Fitting an antibody Fv to a bacterial DNA-binding protein

The site on this bacterial DNA-binding protein posed a mixed chemical problem: exposed leucine and tryptophan side chains lay among acidic and basic residues on a largely helical surface. An antibody had to cover the hydrophobic patches while accommodating both kinds of charge. All structures and binding effects described here were computed, not measured.

Target sequence: MANYSTKEFLRKIGVSESTLRRWLSENRIPQLNNVKRDWKGWRIWQDEHVEAVLEYKNRKWLSFKKKGEK

Starting antibody: VH: QVQLVQSGAEVRKPGASVTVSCKTSGYNINDYLTVWVRQAPGQGLEWMGVIIPPTGETYFAQKFKGRVTLTRDTSTSTVFMELSSLRSDDTAIYYCARGLLIDPSSILNATIDFWGQGTLVTVSS VL: DIVMTQSPLSLPVTPGEAASISCRSSQSLVSKKVGDLLDWYLQKPGQSPQLLIYLVDVRFTGVPHRFSGSGSGTEFTLKISRVEAEDVGVYYCMQNLSTPTFGQGTKVEIK

Predicted starting complex, target first:
């Protein structure tokens, strides 16, 4: 199982750090609540978290397209 | 487990039409694009078109406009591709696939992350 | 449409050696927000294609680290640092900046 730093994670999910931080604070993606931290307190991201964020992004963006906006 | 399962092989004569179905499971069809790609025998991949399942909105490569129709039935999680006015050079394996939107600027900005098994359509006189 | 040109079209390799596949686009693939919109796919013999790399250099989940992508603008490269028998197949680049188009494919085989 691959482990990612937050920098690597942001690259894989294609969103800004501020966007990720907002989604975490709003609990938009509950699957991220099980993320572990290393001894320095930094998050250790895994493939399941990548897939959860990508799924959320697509659901959100296609919901926006459904309303007729580009 | 994400899965796209396509209907079986078809044989048609020139001038006819064919419909290929694509039943999805392991994800909500409304959360992703569905893309169609074909591959003629011994040839490369050719992008055909895309459907946005929640709205039914579609977009096609210029080569296929007027001959391809994409529809969906969200209650059965199924997408359908119809190709009309068939020619012998339409003989190919037709794939449905899941489109993962990478850039929200356009529905065309999608990566194709999971593919169906393919459906062979043979057009012969 | 944006034309994608791959080279070489056939690439016989010895197991354990590196392989490099080139992909050139007829126009820049730079998007407004996320960088260059270039994917790499592998079609193993008798199988459907599978995603390897998106956004030029981001490996899809489960793709081995021996696969790496690079490039920008109109010139892109897929590298396999040490080719294994399971890497045999046809590799395609695809742009998704506009109506998506694939390169012609590069057949990698063990010699």
């Amino acid at each position: 199982m691959a482990n990612y730093s937050t920098k690597e994670f942001l690259r894989k999910i294609g969103v800004s750090e501020s966007t990720l931080r907002r989604w975490l604070s709003e609990n938009r993606i509950p699957q991220l609540n099980n993320v572990k931290r290393d001894w320095k307190g930094w998050r250790i991201w895994q493939d399941e978290h990548v897939e959860a964020v990508l799924e959320y992004k697509n659901r959100k963006w296609l919901s926006f397209k459904k309303k007729g906006e580009k | 487990q994400v899965q796209l399962v396509q209907s079986g092989a078809e044989v048609r004569k020139p001038g006819a039409s064919v419909t290929v179905s694509c039943k999805t499971s392991g994800y909500n069809i409304n959360d992703y694009l569905t893309v169609w790609v074909r591959q003629a025998p011994g040839q490369g991949l050719e992008w055909m078109g895309v459907i946005i399942p929640p709205t039914g909105e579609t977009y096609f490569a210029q080569k296929f406009k007027g001959r391809v129709t994409l529809t969906r039935d969200t209650s059965t999680s199924t997408v359908f591709m119809e190709l009309s006015s068939l020619r012998s050079d339409d003989t190919a394996i037709y794939y449905c696939a899941r489109g993962l939107l990478i850039d929200p600027s356009s529905i065309l900005n999608a990566t194709i992350d999971f593919w169906g098994q393919g459906t062979l359509v043979t057009v012969s006189s | 449409d944006i034309v994608m040109t791959q080279s070489p079209l056939s690439l016989p390799v010895t197991p354990g050696e590196a392989a490099s596949i080139s992909c050139r686009s007829s126009q820049s693939l730079v998007s407004k927000k996320v960088g260059d919109l270039l994917d790499w796919y592998l079609q193993k013999p008798g199988q459907s294609p599978q995603l390897l790399i998106y956004l030029v250099d981001v490996r899809f989940t489960g793709v081995p680290h021996r696969f790496s992508g690079s490039g920008s603008g109109t010139e892109f490269t897929l590298k396999i640092s040490r080719v294994e028998a399971e890497d045999v197949g046809v590799y395609y680049c695809m742009q998704n900046l506009s109506t998506p188009t694939f390169g012609q494919g590069t057949k990698v085989e063990i010699k």

Numbering runs sequentially along each chain, and residues without a heavy-chain or light-chain label belong to the target.

The first step, heavy-chain I52N + P54T, was predicted to come out about level with the parent sequence, which was retained. Heavy-chain Asn52 packed against Leu62, which isoleucine had only grazed, and threonine replaced proline against Lys66. These CDR-H2 positions apparently tolerated small polar side chains.

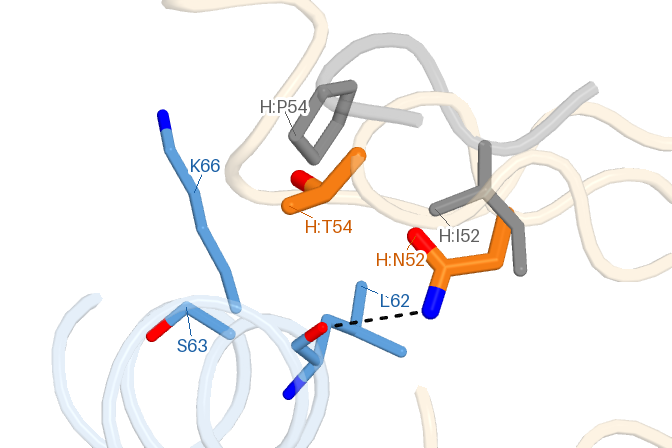
Heavy-chain I52N + P54T near Leu62, Ser63 and Lys66, with old side chains gray, new ones orange and target residues blue. Throughout, dashed lines are the polar contacts of just the one model drawn; some don't hold up in repeat predictions, and the text doesn't count them.

Modelling indicated that heavy-chain D31Q + light-chain Y54Q greatly weakened the interface. Heavy-chain Asp31 had formed a salt bridge with Arg59, despite lying near Glu55, and light-chain Tyr54 had hydrogen-bonded to the Lys12 backbone. The variant had no reliable pose, so what became of those contacts was unclear.

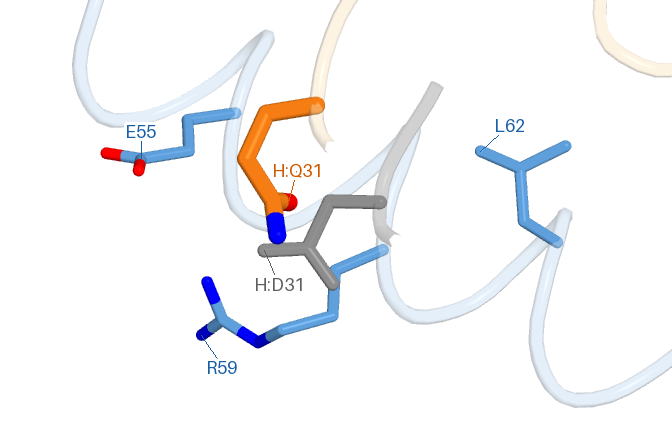
Heavy-chain D31Q beside Glu55, Arg59 and Leu62.

Following heavy-chain G99E + L101W, predicted affinity decreased. In CDR-H3, position 99 still only brushed Asn58, while tryptophan kept leucine's backbone hydrogen bond to Asn58 and its packing on Trp61. The contacts did not explain the loss.

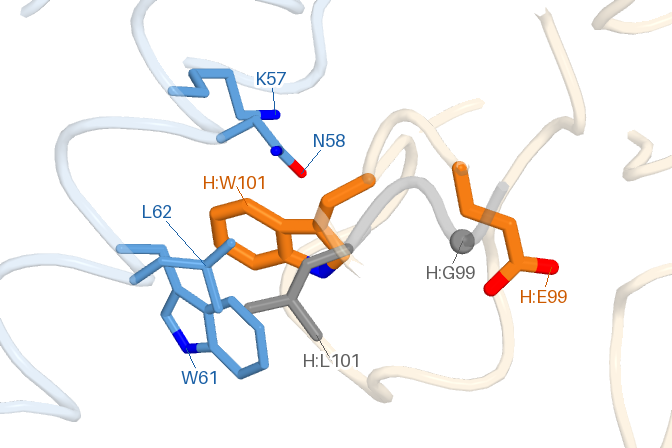
Heavy-chain G99E + L101W with Lys57, Asn58, Trp61 and Leu62.

Heavy-chain L100I + light-chain D57S stabilized the modelled complex and became the parent sequence. Heavy-chain residue 100 moved from Leu54 to Asn58, and light-chain residue 57 traded a salt bridge with Arg11 for a hydrogen bond to Lys12. The pose shifted, pairing heavy-chain Glu57 with Lys65 and heavy-chain Arg98 with Glu55. Heavy-chain Asp31 lost its Arg59 salt bridge but escaped Glu55 and made a backbone hydrogen bond to Asn58, while light-chain Tyr54 lost its bond to Lys12. The gain may have come from this overall reseating.

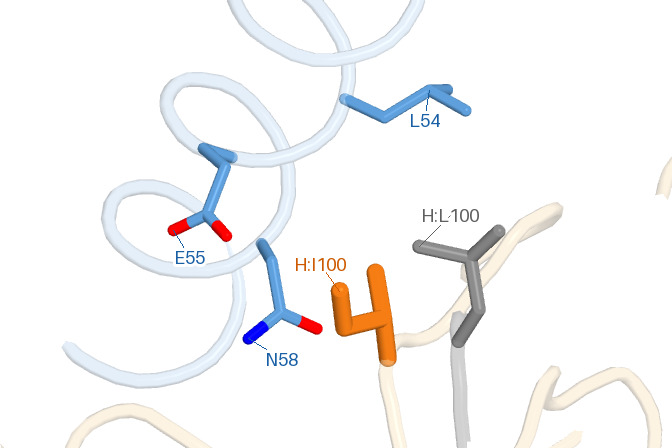
Heavy-chain L100I with Leu54, Glu55 and Asn58.

Next came heavy-chain D31Q + light-chain S57Y, which sharply diminished predicted binding. The replaced residues had hydrogen-bonded to Asn58 and Lys12, respectively, and no dependable pose emerged without them. D31Q had now accompanied both losses of pose, though never alone.

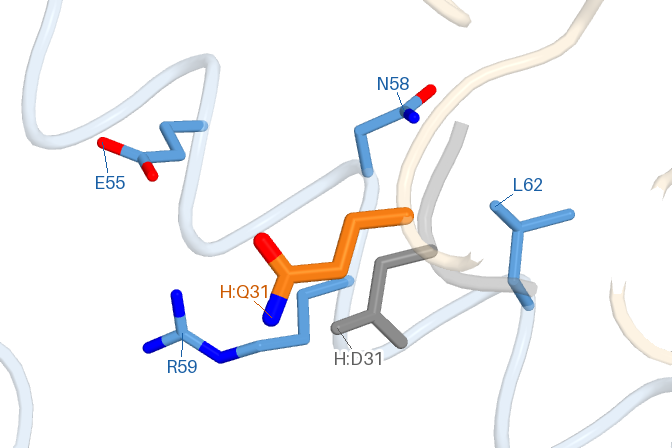
Heavy-chain D31Q near Glu55, Asn58, Arg59 and Leu62.

Relative to the parent sequence, heavy-chain Y32S + light-chain Y54Q greatly weakened the computed association. The heavy-chain tyrosine had hydrogen-bonded to Glu55, and the light-chain tyrosine, a framework residue, had packed on Leu54. Their smaller replacements scarcely reached the target, and new contacts from heavy-chain Ile102 to Leu54 and Lys57 evidently did not compensate.

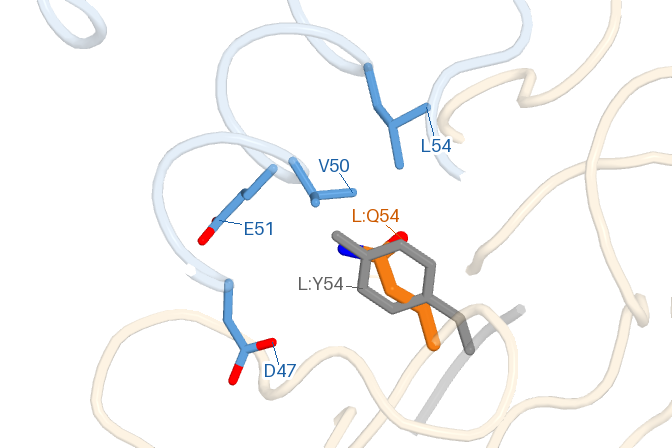
Light-chain Y54Q with Asp47, Val50, Glu51 and Leu54.

Light-chain L55E + T61N was predicted to fall far behind the parent sequence. In CDR-L2, the leucine had packed on Lys12 and made a backbone hydrogen bond to it, while the threonine had hydrogen-bonded to Glu51. No convincing pose remained. Glutamate might seem a natural partner for lysine, but a lysine's aliphatic stem also offers hydrophobic packing.

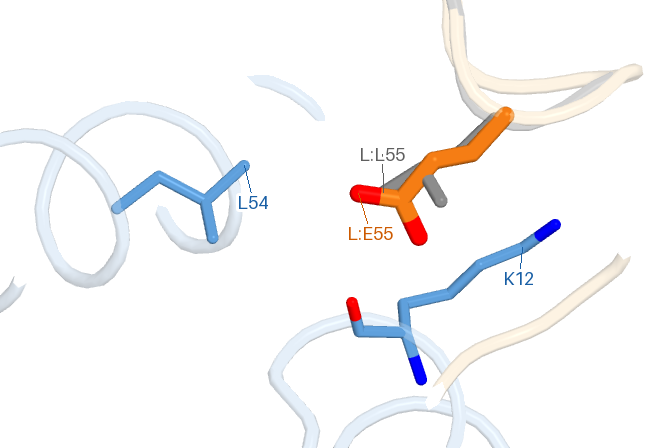
Light-chain L55E near Lys12 and Leu54, with the variant laid onto the parent's pose.

The model indicated that heavy-chain N30F + D103Y severely weakened the interface. Neither original residue had gripped the target, and the aromatic replacements merely skimmed Leu62 and Lys57. The pose shifted, undoing the salt bridge from heavy-chain Arg98 to Glu55 and the Asn58 contacts of heavy-chain Asp31 and Ile100. The damage was probably indirect.

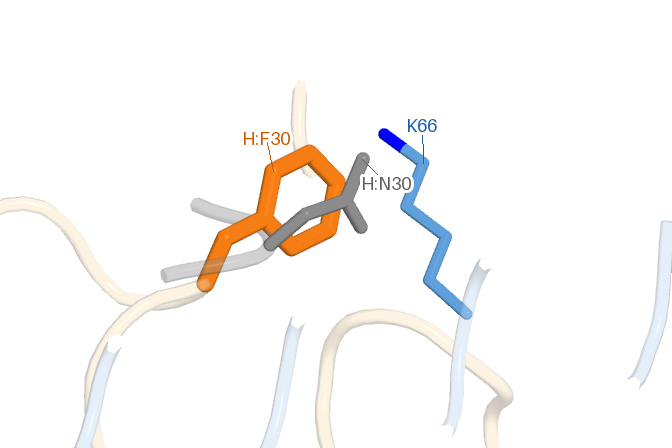
Heavy-chain N30F with Lys66.

With light-chain K33A + S57Y, expected affinity decreased. Light-chain position 33 stayed marginal to Arg11 and Gly14, while the tyrosine preserved the Lys12 hydrogen bond and added packing on Tyr4 and Lys12. These contacts left the decline unexplained. Since S57Y could adopt a pose here, suspicion for the earlier collapse leaned toward heavy-chain D31Q.

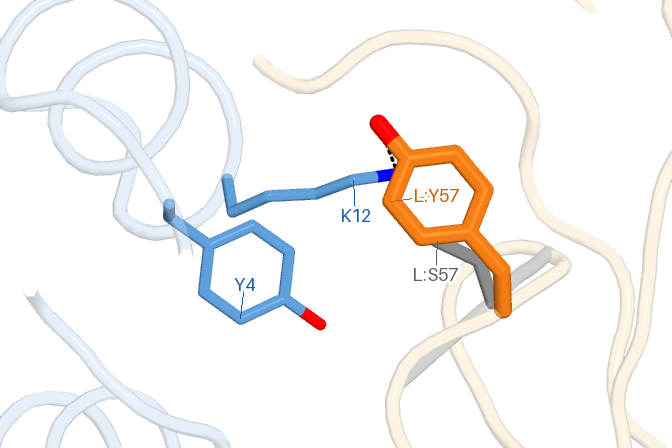
Light-chain S57Y beside Tyr4 and Lys12.

Heavy-chain L101S + light-chain Y54K left the modelled complex about as stable, and was not carried forward. Serine kept the backbone bond to Asn58 and the Trp61 contact, suggesting that leucine was dispensable there. Lysine exchanged tyrosine's packing on Leu54 for a salt bridge with Glu51, a plausible compensation unavailable to glutamine. Heavy-chain Asp31 also regained its Arg59 salt bridge.

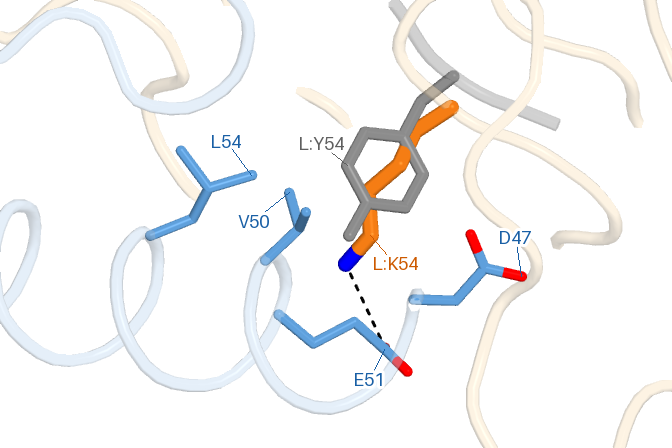
Light-chain Y54K with Asp47, Val50, Glu51 and Leu54.

Heavy-chain I100Y + light-chain R59N was examined next, and predicted binding was greatly diminished. Tyrosine packed on Leu54 instead of Asn58, while asparagine gave up arginine's salt bridge with Asp47 for a backbone hydrogen bond to Lys12. The pose shifted, and heavy-chain Glu57 lost Lys65. Breaking ion pairs at both ends of the site probably contributed.

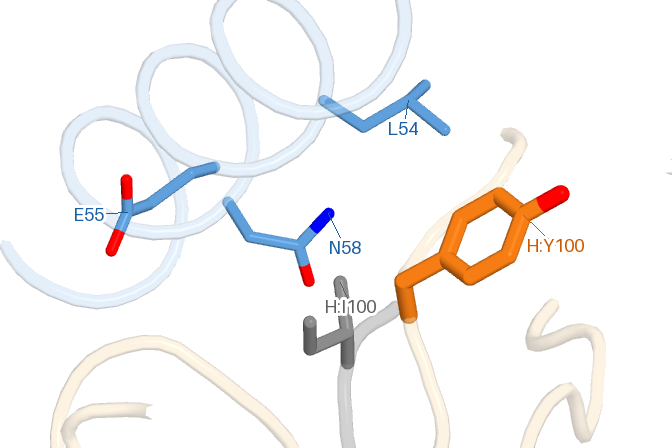
Heavy-chain I100Y with Leu54, Glu55 and Asn58.

Against the parent sequence, heavy-chain L33Y + light-chain V34R greatly weakened the predicted association. Tyrosine, like leucine, made only glancing contact near Leu62. Arginine packed on Gly14, which valine had just brushed, but brought positive charge close to Lys57. That repulsion, and the lost pairing of heavy-chain Arg98 with Glu55, may have outweighed a new salt bridge from heavy-chain Asp31 to Lys66.

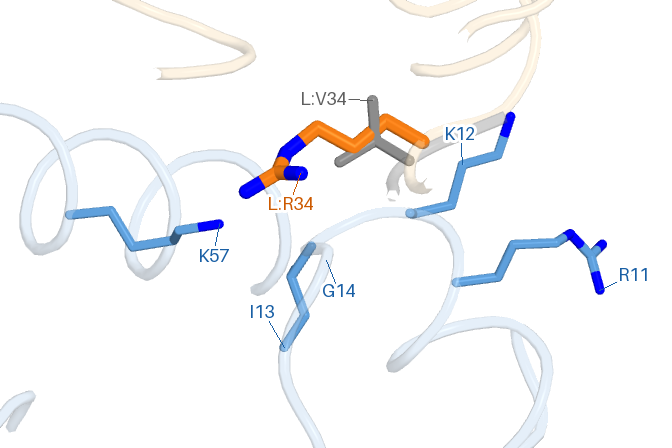
Light-chain V34R among Arg11, Lys12, Ile13, Gly14 and Lys57.

Heavy-chain I100L + light-chain L29V was predicted to come out ahead, and became the parent sequence. The restored leucine packed on Leu54, Glu55 and Asn58, where isoleucine had packed only on Asn58, and heavy-chain Ile107 gained Trp61. Leucine, branching farther from the backbone, perhaps fitted this helix better. Light-chain position 29 made no persistent contact before or after, although an indirect contribution remained possible.

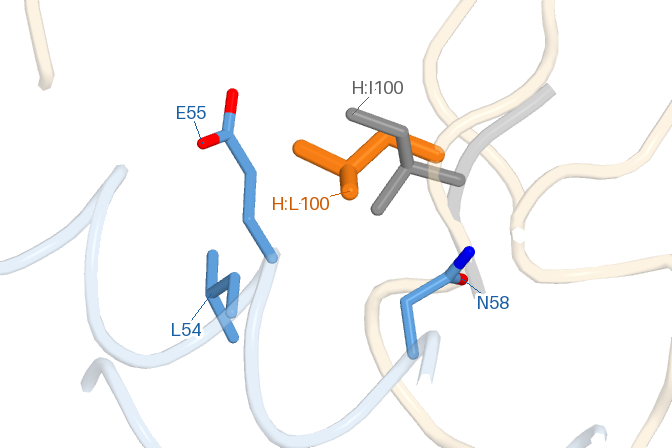
Heavy-chain I100L with Leu54, Glu55 and Asn58.

In the model, heavy-chain P104S + light-chain K33E left the interface about as strong, and the parent sequence stayed. Serine lost proline's packing and backbone hydrogen bond to Trp61, while glutamate, unlike the marginal lysine, packed on Gly14 and formed a salt bridge with Lys57. Loss and gain may have cancelled.

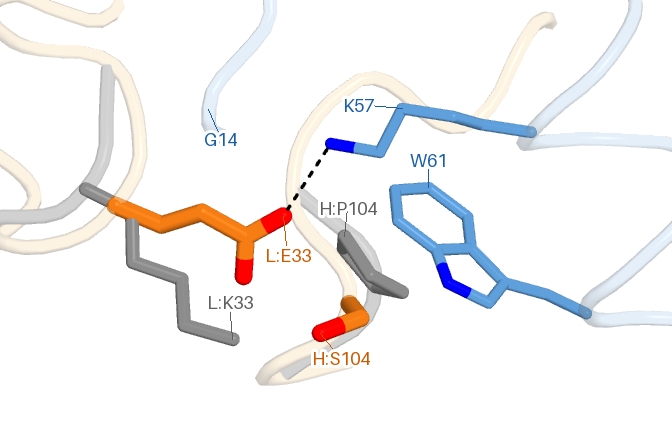
Heavy-chain P104S + light-chain K33E with Gly14, Lys57 and Trp61.

After heavy-chain N30E + light-chain K33E, predicted affinity was roughly maintained, so neither substitution was kept. The heavy-chain glutamate paired with Lys66, where asparagine had only grazed Leu62, but heavy-chain Thr55 lost Glu69. The light-chain glutamate did not reproduce its Lys57 bridge. Such peripheral ion pairs, competing with water, may be worth little.

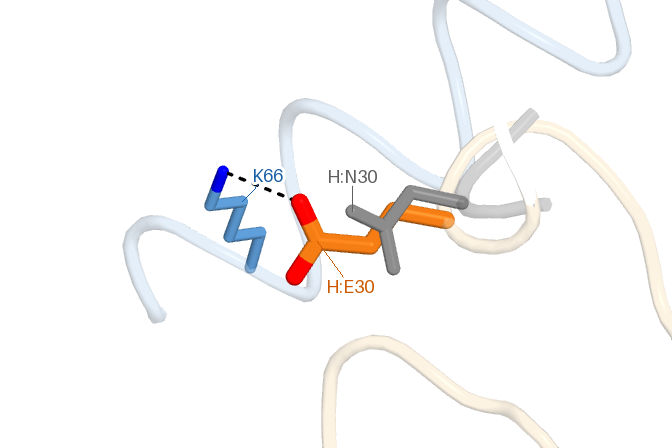
Heavy-chain N30E beside Lys66.

The best design overall came from the thirteenth step and differed from the start only by light-chain L29V + D57S. It was predicted to bind far better, with moderate confidence in the modelled interface.

Best design: VH: QVQLVQSGAEVRKPGASVTVSCKTSGYNINDYLTVWVRQAPGQGLEWMGVIIPPTGETYFAQKFKGRVTLTRDTSTSTVFMELSSLRSDDTAIYYCARGLLIDPSSILNATIDFWGQGTLVTVSS VL: DIVMTQSPLSLPVTPGEAASISCRSSQSVVSKKVGDLLDWYLQKPGQSPQLLIYLVSVRFTGVPHRFSGSGSGTEFTLKISRVEAEDVGVYYCMQNLSTPTFGQGTKVEIK

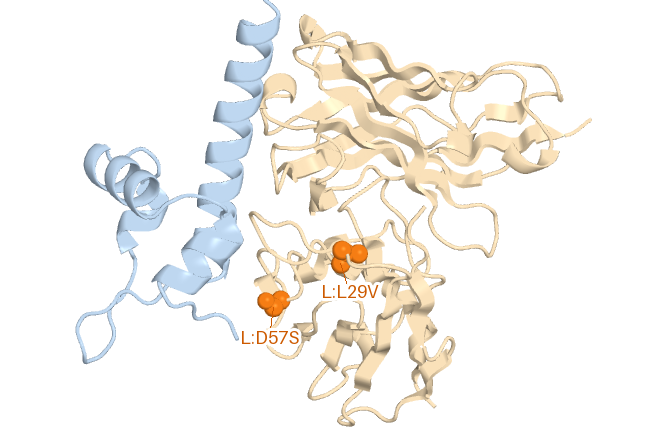
The whole final complex, with the target pale blue, the antibody pale orange and side chains differing from the start as orange spheres.

The predictions favored hydrophobic packing along the target's helix, framed by polar contacts. In the heavy chain, that meant Leu100 across Leu54, Glu55 and Asn58, with residues 101, 104 and 107 around Trp61. Heavy-chain Asp31 and residue 101 supplied backbone hydrogen bonds to Asn58, and acidic heavy-chain Glu57 met Lys65. In the light chain, they favored hydrophobic Leu55 and small, neutral Ser57 at Lys12, basic Arg59 opposite Asp47, and the Thr61 hydroxyl at Glu51. Light-chain position 54 suited tyrosine against Leu54 or lysine against Glu51.

The predictions disfavored glutamine at heavy-chain 31 or light-chain 54, aromatic bulk at the interface's margins, and positive charge near Lys57, while extra peripheral salt bridges brought no net gain. Because every substitution came with a partner, these preferences remained inferences about individual residues.